The target was a Knr4/Smi1-like domain-containing protein from Cellulophaga, or possibly one domain of it. Its site combined a largely hydrophobic helical face, an exposed strand edge and neighbouring loops. The binder was a helical minibinder of 93 residues. All structures and changes in binding described here were computed, not measured.

Target sequence: MNILNRNGFDGEELLKDSMVIMSHQGYAVEFIKLNEGDNPPVYIFVEQGDWLKNGPTIWGNTFSEYILNMLKQEIKALEKIGLLK

Starting binder: PLSPRERVKLIFLRAIEDLDEEELYEHARKHREFWRRYRNDPEFREAVRRYLAEEIGFDPDDPDDPYYAIQMSPDFYDILEEVLEELYREFFQ

Computed backbone of the complex, before any changes:
């Protein structure tokens, strides 16, 4: 919310009925909108580049792909440190 | 009417239904085992942090490190774990 407001966007309106799922120390936010269906897209706003002009954009097409991708990235890290493959 | 948290949990449940069950179960089981060990084993936790520093360039002691800048909401993992436990009782066997 604060990140959107300080960049000239209406954070209360843009994050209305939303859940923030990731925050990058106040420089970026990733969220889903709870009224966009059963498997909503994931939005992102970064305090950089085109996002400063255009506002949040779609980062992931579906929340299910986002969930699986996050789990896979963490499993890949586990394999690198020699837990199990 | 459902609370905001309950609405989010329903979205998690529906999103998970779209995933390949075998692939999801495999990754979720490994993920939970990793975080359980990470929380309870200080030597393992430190080994993981050193690996991230050496292989990824992530410095766990730098609060401005880009990896810490990518930080999941605490509610995200809590809800995901709750949903997985409810859908897959054997997930935590």
């Amino acid at each position: 919310m604060n990140i959107l407001n300080r960049n000239g966007f209406d954070g209360e309106e843009l994050l209305k009925d939303s859940m923030v799922i990731m925050s990058h120390q106040g420089y970026a936010v990733e969220f889903i909108k709870l009224n966009e269906g059963d498997n909503p897209p994931v939005y992102i706003f970064v305090e950089q580049g085109d996002w400063l002009k255009n506002g949040p954009t779609i980062w992931g097409n579906t929340f299910s792909e986002y969930i699986l991708n996050m789990l896979k990235q963490e499993i890949k890290a586990l394999e690198k440190i020699g837990l199990l493959k | 009417p459902l609370s905001p948290r309950e609405r989010v949990k329903l979205i998690f449940l529906r999103a998970i239904e779209d995933l390949d069950e075998e692939e999801l179960y495999e990754h979720a089981r490994k993920h939970r085992e990793f975080w359980r060990r990470y929380r309870n084993d200080p030597e393992f936790r430190e080994a993981v942090r050193r690996y991230l520093a050496e292989e990824i360039g992530f410095d766990p002691d730098d609060p401005d490190d880009p990896y810490y800048a990518i930080q999941m909401s605490p509610d995200f993992y809590d809800i995901l774990e709750e949903v997985l436990e409810e859908l897959y009782r054997e997930f935590f066997q």

At the start, the binder's first helix lay against the target's Met19, Leu34 and Phe63, with salt bridges to Asp17 and Asp38. Its second helix followed the target from Leu68 to Leu78, and its third reached Ile81 and Leu83. The loop between its last two helices ran beside the target's Met22 and Ser23.

The first step was R7K/K30I/I70T, and in this variant the binder's predicted hold on the target was about unchanged. Lys7 still touched the target's Leu34 but lost arginine's salt bridge to Asp17. Ile30 met the target's Ile75 as lysine had, and Thr70 kept His24 while giving up Met22. Elsewhere, a salt bridge to the target's Lys72 disappeared and hydrogen bonds formed to the backbone of Val20 and Gln25, so gains and losses may have cancelled. The starting design was retained.

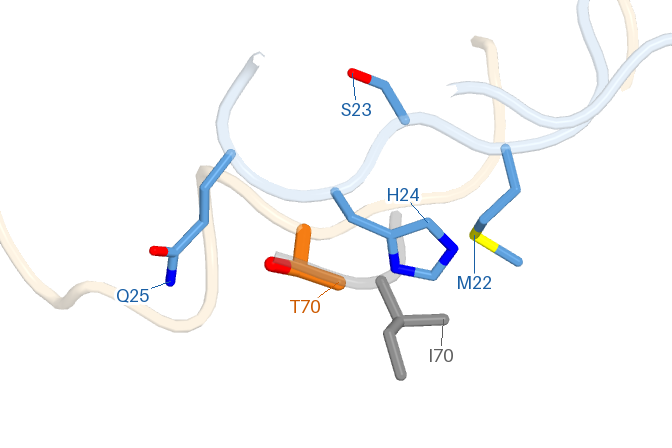
I70T beside the target's Met22, Ser23, His24 and Gln25, with the old side chain gray, the new one orange and target residues blue. The close-ups each come from a single predicted structure, whose polar contacts are dashed; a bond that most other predictions lack is treated as absent in the text.

Predicted binding after A15L was reduced. The binder's Ala15, in the first helix, had sat against the target's Phe63 and Ser64, and with leucine there the complex could not be modelled reliably. The helix probably passed too close to the target to admit a larger side chain. The mutation was dropped.

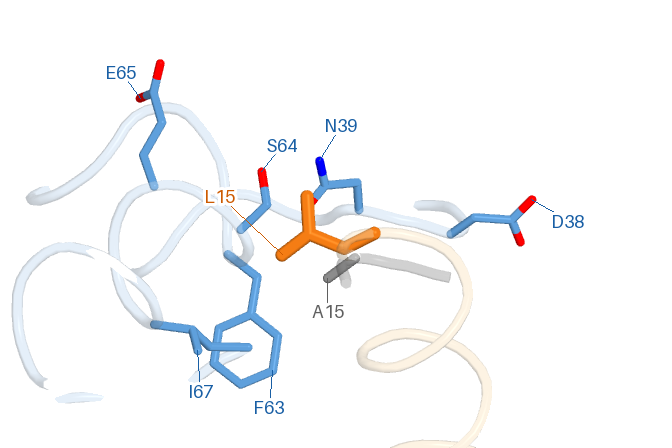
A15L, laid onto the earlier design's pose, with the target's Asp38, Asn39, Phe63 and Ser64.

Binding after Y51F/A69P/Q71Y was also predicted to be weaker. The binder's Tyr51 had rested on the target's Ile81, Ala69 had grazed Ser23, and Gln71 had made a backbone hydrogen bond with Ser23. The variant had no dependable pose and was discarded. Proline lacks an amide hydrogen and may have distorted the fourth helix, though its effect was not isolated.

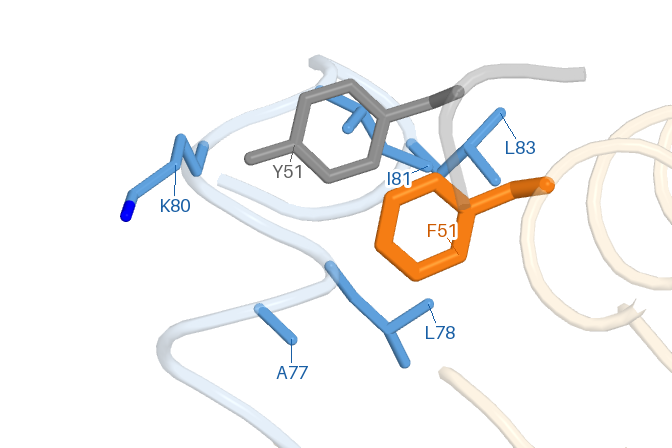
Y51F near the target's Leu78, Lys80, Ile81 and Leu83.

Introducing R37Q left predicted binding roughly steady. The binder's Arg37, in the second helix, had only brushed the target's Leu83, and glutamine made no lasting contact. This peripheral position seemed to contribute little, and the starting design stayed in place.

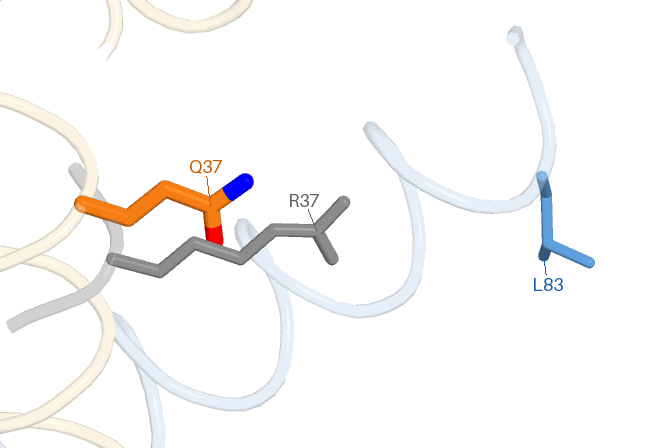
R37Q and the target's Leu83.

The F76W/Y77I/L80I variant, set against the best design so far, was a weaker binder in the prediction. In the binder's fifth helix, Phe76 had nestled among the target's Ile21, Phe63 and Ile67, Tyr77 had hydrogen-bonded to Glu74, and Leu80 had lightly touched Ile67 and Leu71. No clear pose emerged, and none of the mutations was kept. Tryptophan may have been too bulky, and isoleucine has no hydroxyl to offer the target's Glu74.

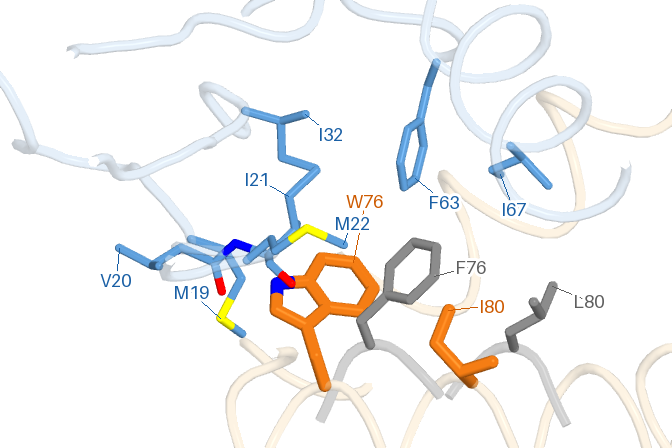
F76W and L80I with the target's Met19, Ile21, Phe63 and Ile67.

In the E23K/I70L/F76L variant, the computed hold on the target was weaker, and the set was rejected. The binder's Glu23 had formed a salt bridge with the target's Lys72, so lysine would have put like charges together. Ile70 had lain on the target's Met22 and His24, while leucine at 76 offered less surface to the hydrophobic patch than phenylalanine. With the pose uncertain, these remained only possible causes.

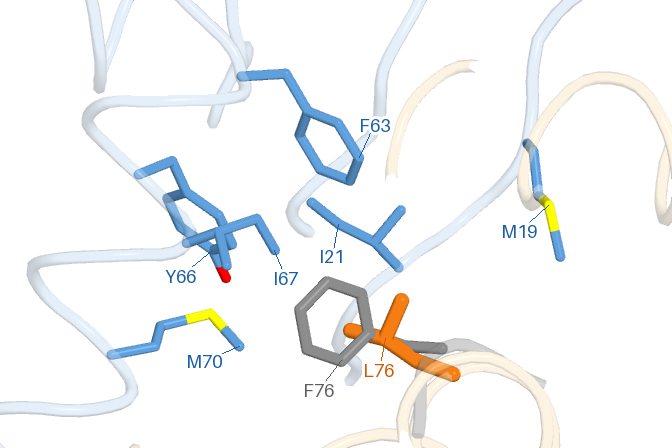
F76L among the target's Ile21, Phe63, Tyr66 and Ile67.

Predicted binding fell after R7S/V8N/Y51H, which was likewise set aside. The binder's Arg7 had paired with the target's Asp17, Val8 had covered Met19 and Leu34, and Tyr51 had touched Ile81. The variant could not be placed with confidence. Serine cannot form the salt bridge, and asparagine and histidine plausibly made poorer partners for those nonpolar surfaces.

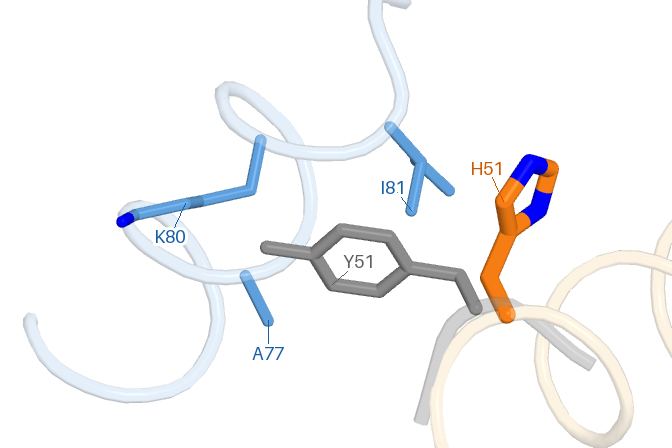
Y51H, laid onto the earlier design's pose, beside the target's Ala77, Lys80 and Ile81.

Binding after Y51R was predicted to be stronger. Tyrosine, in the binder's third helix, had simply leaned on the target's Ile81. Arginine kept that contact, extended to Leu83 and hydrogen-bonded to the backbone of Ile81. This probably suited the end of the target's helix, where carbonyls are left free: arginine can donate to them while its aliphatic stem covers nonpolar side chains. The binder's Leu52 and Glu55 also settled against Ile81, although its Phe44 left Leu83. This became the best design so far.

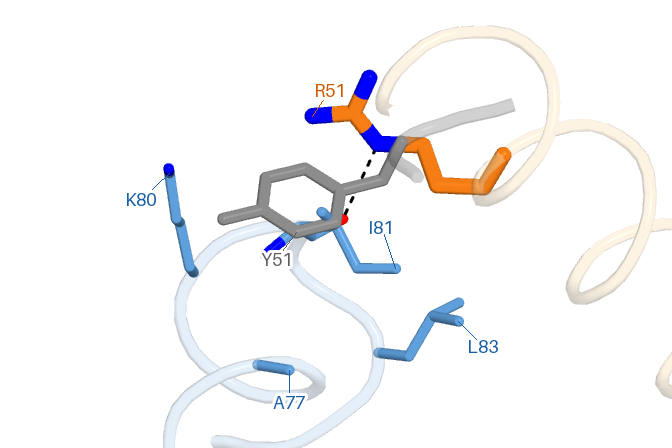
Y51R with the target's Ala77, Lys80, Ile81 and Leu83.

Adding I11R/D18Q/I70F gave tighter predicted binding. The binder's Ile11 had touched the target's Leu34, Pro40 and Phe63. Arginine gave up Pro40, added Ile32 and Asp38, and hydrogen-bonded to the backbone of Leu34 and Gly37. Meanwhile, Gln18 lost aspartate's hydrogen bond to the target's Asn39, and Phe70 lost isoleucine's contact with His24. Arg11 looked the likeliest source of the gain, as it could serve both a hydrophobic patch and a polar loop, but it was not tested alone. All three mutations were carried forward.

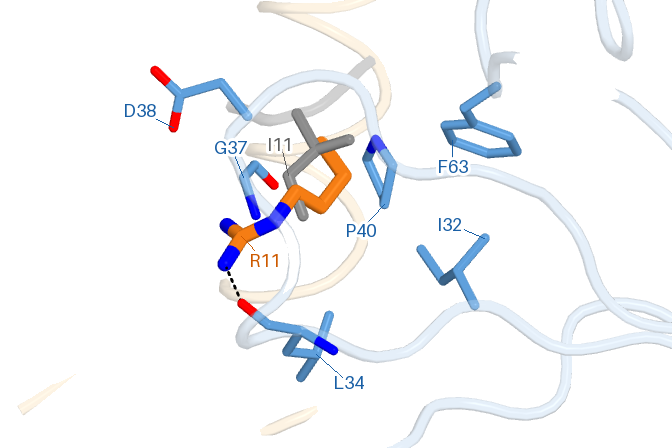
I11R among the target's Ile32, Leu34, Gly37, Asp38, Pro40 and Phe63.

The R7K/L19E/H27K variant was predicted to bind far more weakly than the best design so far, and was discarded. The binder's Leu19, in the loop after the first helix, had lain on the target's Ser64 and Leu68, and His27 on Lys72 and Ile75. No reliable pose was found. Lys7 had appeared in the neutral first step, so suspicion fell more on placing glutamate against the target's Leu68 and lysine beside its Lys72.

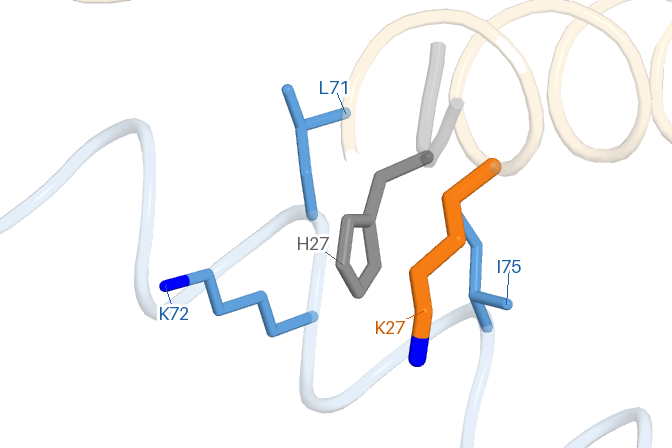
H27K facing the target's Leu71, Lys72 and Ile75.

In the H31I/F34R/Q71Y variant, the predicted hold on the target was much weaker. The binder's His31 had touched the target's Leu71 and hydrogen-bonded to Glu74, Phe34 had covered Leu78 and Leu84, and Gln71 had met His24. The variant lacked a trustworthy pose and was dropped. Removing a partner of the target's Glu74 and putting a charge among its leucines could each have been costly.

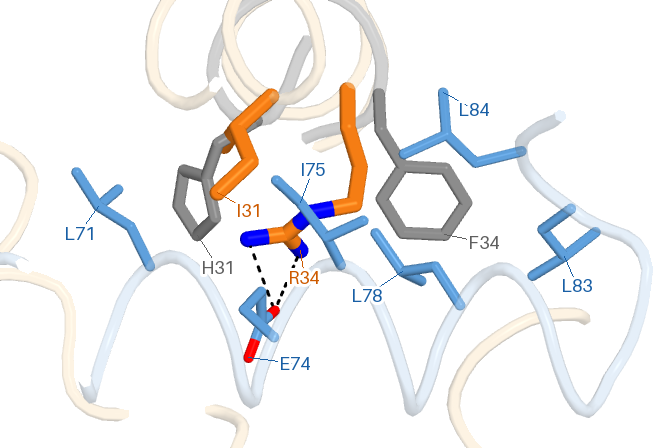
H31I and F34R along the target's Leu71, Glu74, Ile75, Leu78 and Leu84.

Predicted binding after R7Y/R51Y/S73T was sharply reduced, with no convincing pose, so these mutations were also left behind. Tyr7 could not reproduce the salt bridge to the target's Asp17, and Tyr51 undid the earlier favorable mutation beside Ile81. The binder's Ser73 had barely reached the target's Ile21 and Met22, leaving threonine's part unclear.

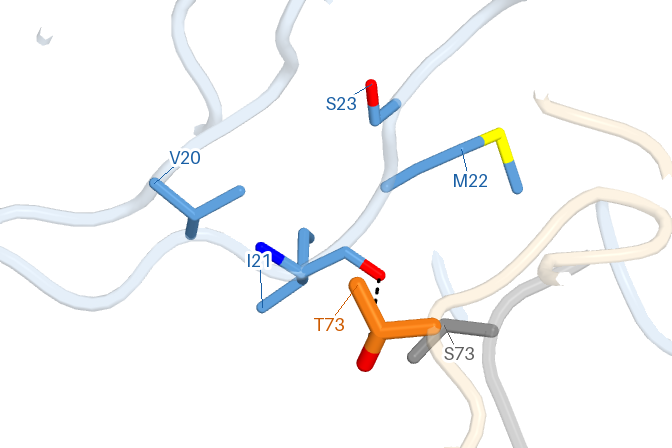
S73T beside the target's Val20, Ile21, Met22 and Ser23.

Binding after A47K/Q71G/S73N was computed to be stronger. In the binder's third helix, Lys47 reached the target's Leu83, where alanine had made no regular contact. Gly71 traded glutamine's contact with the target's His24 for hydrogen bonds from its backbone to Ser23. Asn73 hydrogen-bonded to the backbone of the target's Val20, paired backbone to backbone with Ile21 and lay against that residue. Glycine's flexibility may have helped the loop align with the strand edge, though the individual contributions were not separated here. This became the best design so far.

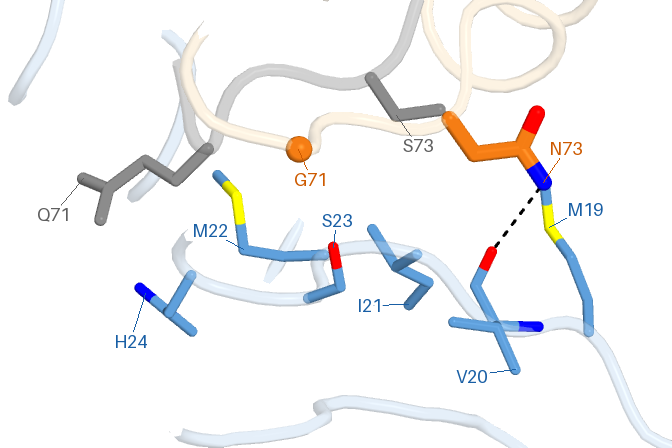
Q71G and S73N along the target's Val20, Ile21, Met22, Ser23 and His24.

Introducing R7F/F12W/R51M led to much looser predicted binding, and the set was not kept. Phe7 and Met51 could not supply the arginines' polar bonds to the target's Asp17 and the backbone of Ile81. The binder's Phe12 had fitted against the target's Met19, Phe63 and Ile67, where tryptophan may have been too large. No well-defined pose was available to distinguish these causes.

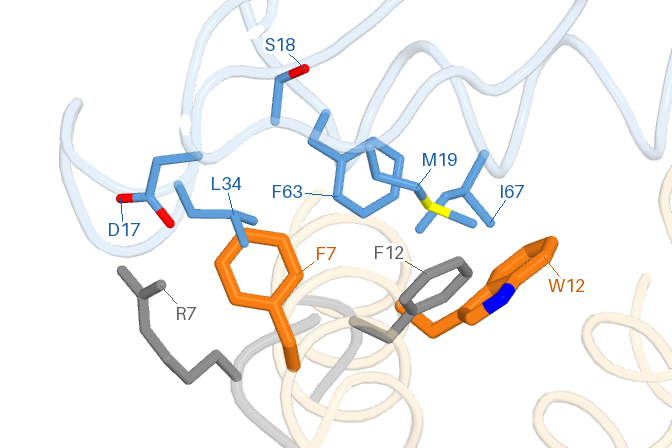
R7F and F12W, laid onto the earlier design's pose, with the target's Asp17, Met19, Leu34, Phe63 and Ile67.

The N73S variant was a weaker predicted binder than the best design so far. Serine preserved the hydrogen bonds to the target's Val20 and Ile21 but no longer packed against Ile21. The binder's Met72 also left Ile21, and Gly71 lost part of its bonding to Ser23. This single reversion suggested that asparagine helped seat the whole loop, and Asn73 was retained.

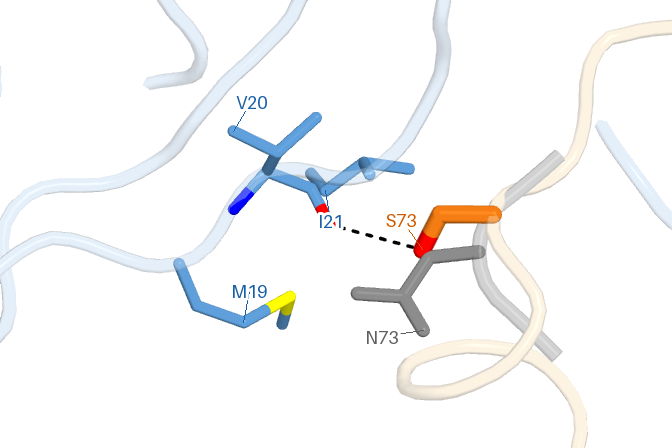
N73S next to the target's Met19, Val20 and Ile21.

In the Q18A/V48L/E55F variant, the modelled hold on the target was far weaker. The binder's Gln18 had only skimmed the target's Asn39 and Ser64, while Val48 had touched Leu83 and Glu55 had touched Ile81. The pose was unresolved and the variant was rejected. Larger side chains may have crowded the third helix, but the earlier contacts did not explain so large a loss.

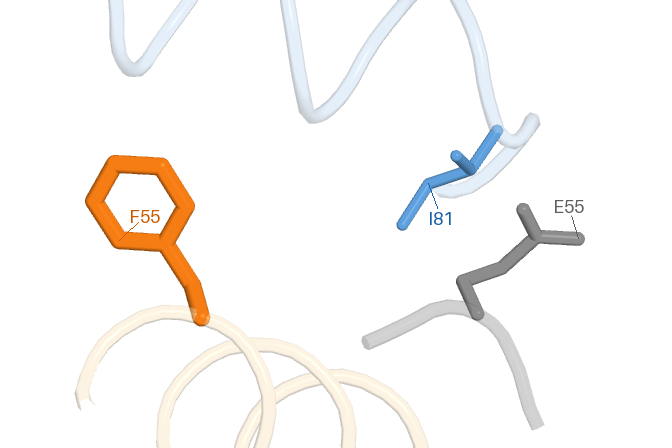
E55F, laid onto the earlier design's pose, near the target's Ile81.

Predicted binding declined after R11S/F12L/F34I. Ser11 barely reached the target and lost arginine's hydrogen bonds to the backbone of Leu34 and Gly37. Leu12 kept the target's Phe63 and Ile67 but not Met19, and Ile34 exchanged Leu83 for Ile75 while keeping Leu78 and Leu84. The smaller side chains probably filled the site less well together, and none was adopted.

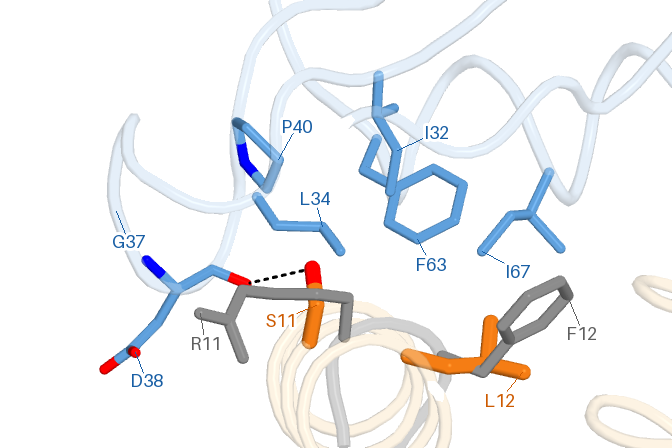
R11S and F12L with the target's Ile32, Leu34, Gly37, Asp38, Phe63 and Ile67.

Binding after H27E was predicted to be weaker. The binder's His27 had rested on the target's Lys72. Glutamate touched both Leu71 and Lys72 but formed no salt bridge, despite the opposite charge. Other contacts shifted in both directions and gave no clear explanation, though an unpaired charge beside a leucine may have been unfavorable. Histidine stayed.

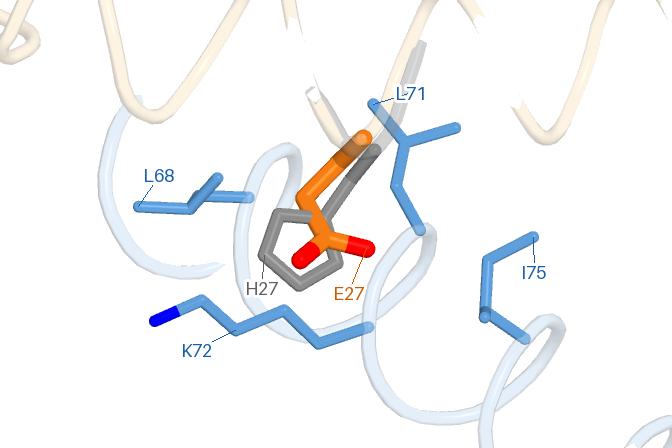
H27E by the target's Leu68, Leu71, Lys72 and Ile75.

Introducing L19W produced far looser predicted binding. Leucine had touched the target's Ser64 and Leu68, whereas tryptophan lay on Leu68 and Leu71. Farther away, the binder's Phe12 left the target's Met19, Met72 left Ile21, and Gly71 lost some bonding to Ser23. The large ring may have nudged the binder out of its close fit, and the mutation was dropped.

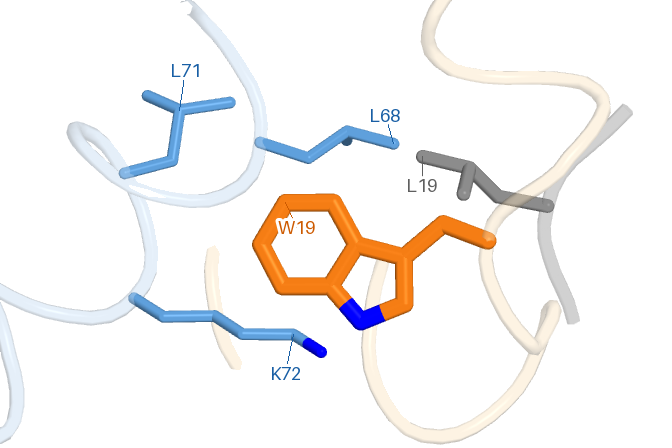
L19W, with the old binder laid onto the new pose, beside the target's Leu68, Leu71 and Lys72.

The best design overall combined Y51R, I11R/D18Q/I70F and A47K/Q71G/S73N. It was predicted to bind far better than the starting design, with a confidently modelled interface.

Final binder: PLSPRERVKLRFLRAIEQLDEEELYEHARKHREFWRRYRNDPEFREKVRRRLAEEIGFDPDDPDDPYYAFGMNPDFYDILEEVLEELYREFFQ

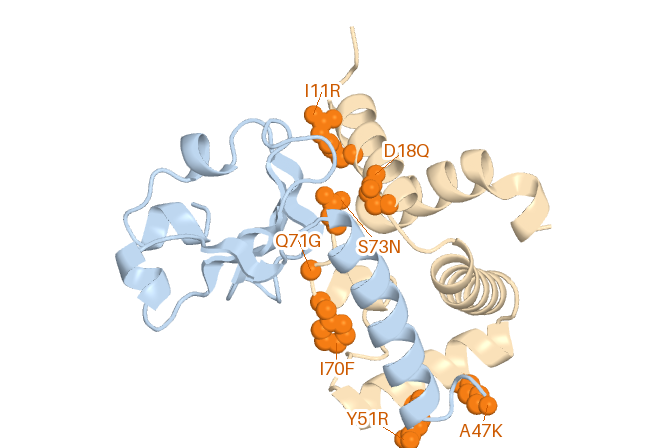
The final complex, with the target pale blue, the binder pale orange and side chains that differ from the start shown as orange spheres.

The predictions favored closely fitted nonpolar side chains over the target's hydrophobic face. The binder's Phe12 and Phe76 covered the target's Phe63 and Ile67, and its Phe34 covered Leu78, Leu83 and Leu84, although these phenylalanines were only ever changed alongside other residues. Single mutations supported a small Ala15 against the target's Phe63 and Ser64, and a medium-sized Leu19 against Leu68.

Around that core, the predictions favored side chains that combined packing with hydrogen bonds to the target's backbone: the binder's Arg51 at Ile81, Asn73 at Val20 and Ile21 and, less directly shown, Arg11 at Leu34 and Gly37. The binder's Gly71 extended the backbone pairing to Ser23. The favored design also kept partners for the target's charges, with Arg7 at Asp17, Arg14 at Asp38, Glu23 at Lys72, and His31, Trp35 and Tyr77 at Glu74.

The clearest changes to avoid were extra bulk at binder positions 15 and 19, glutamate at 27 and serine at 73. The combined mutations also argued, less firmly, against charges on the target's leucines, lysine facing its Lys72, and giving up the binder's arginines at 11 and 51.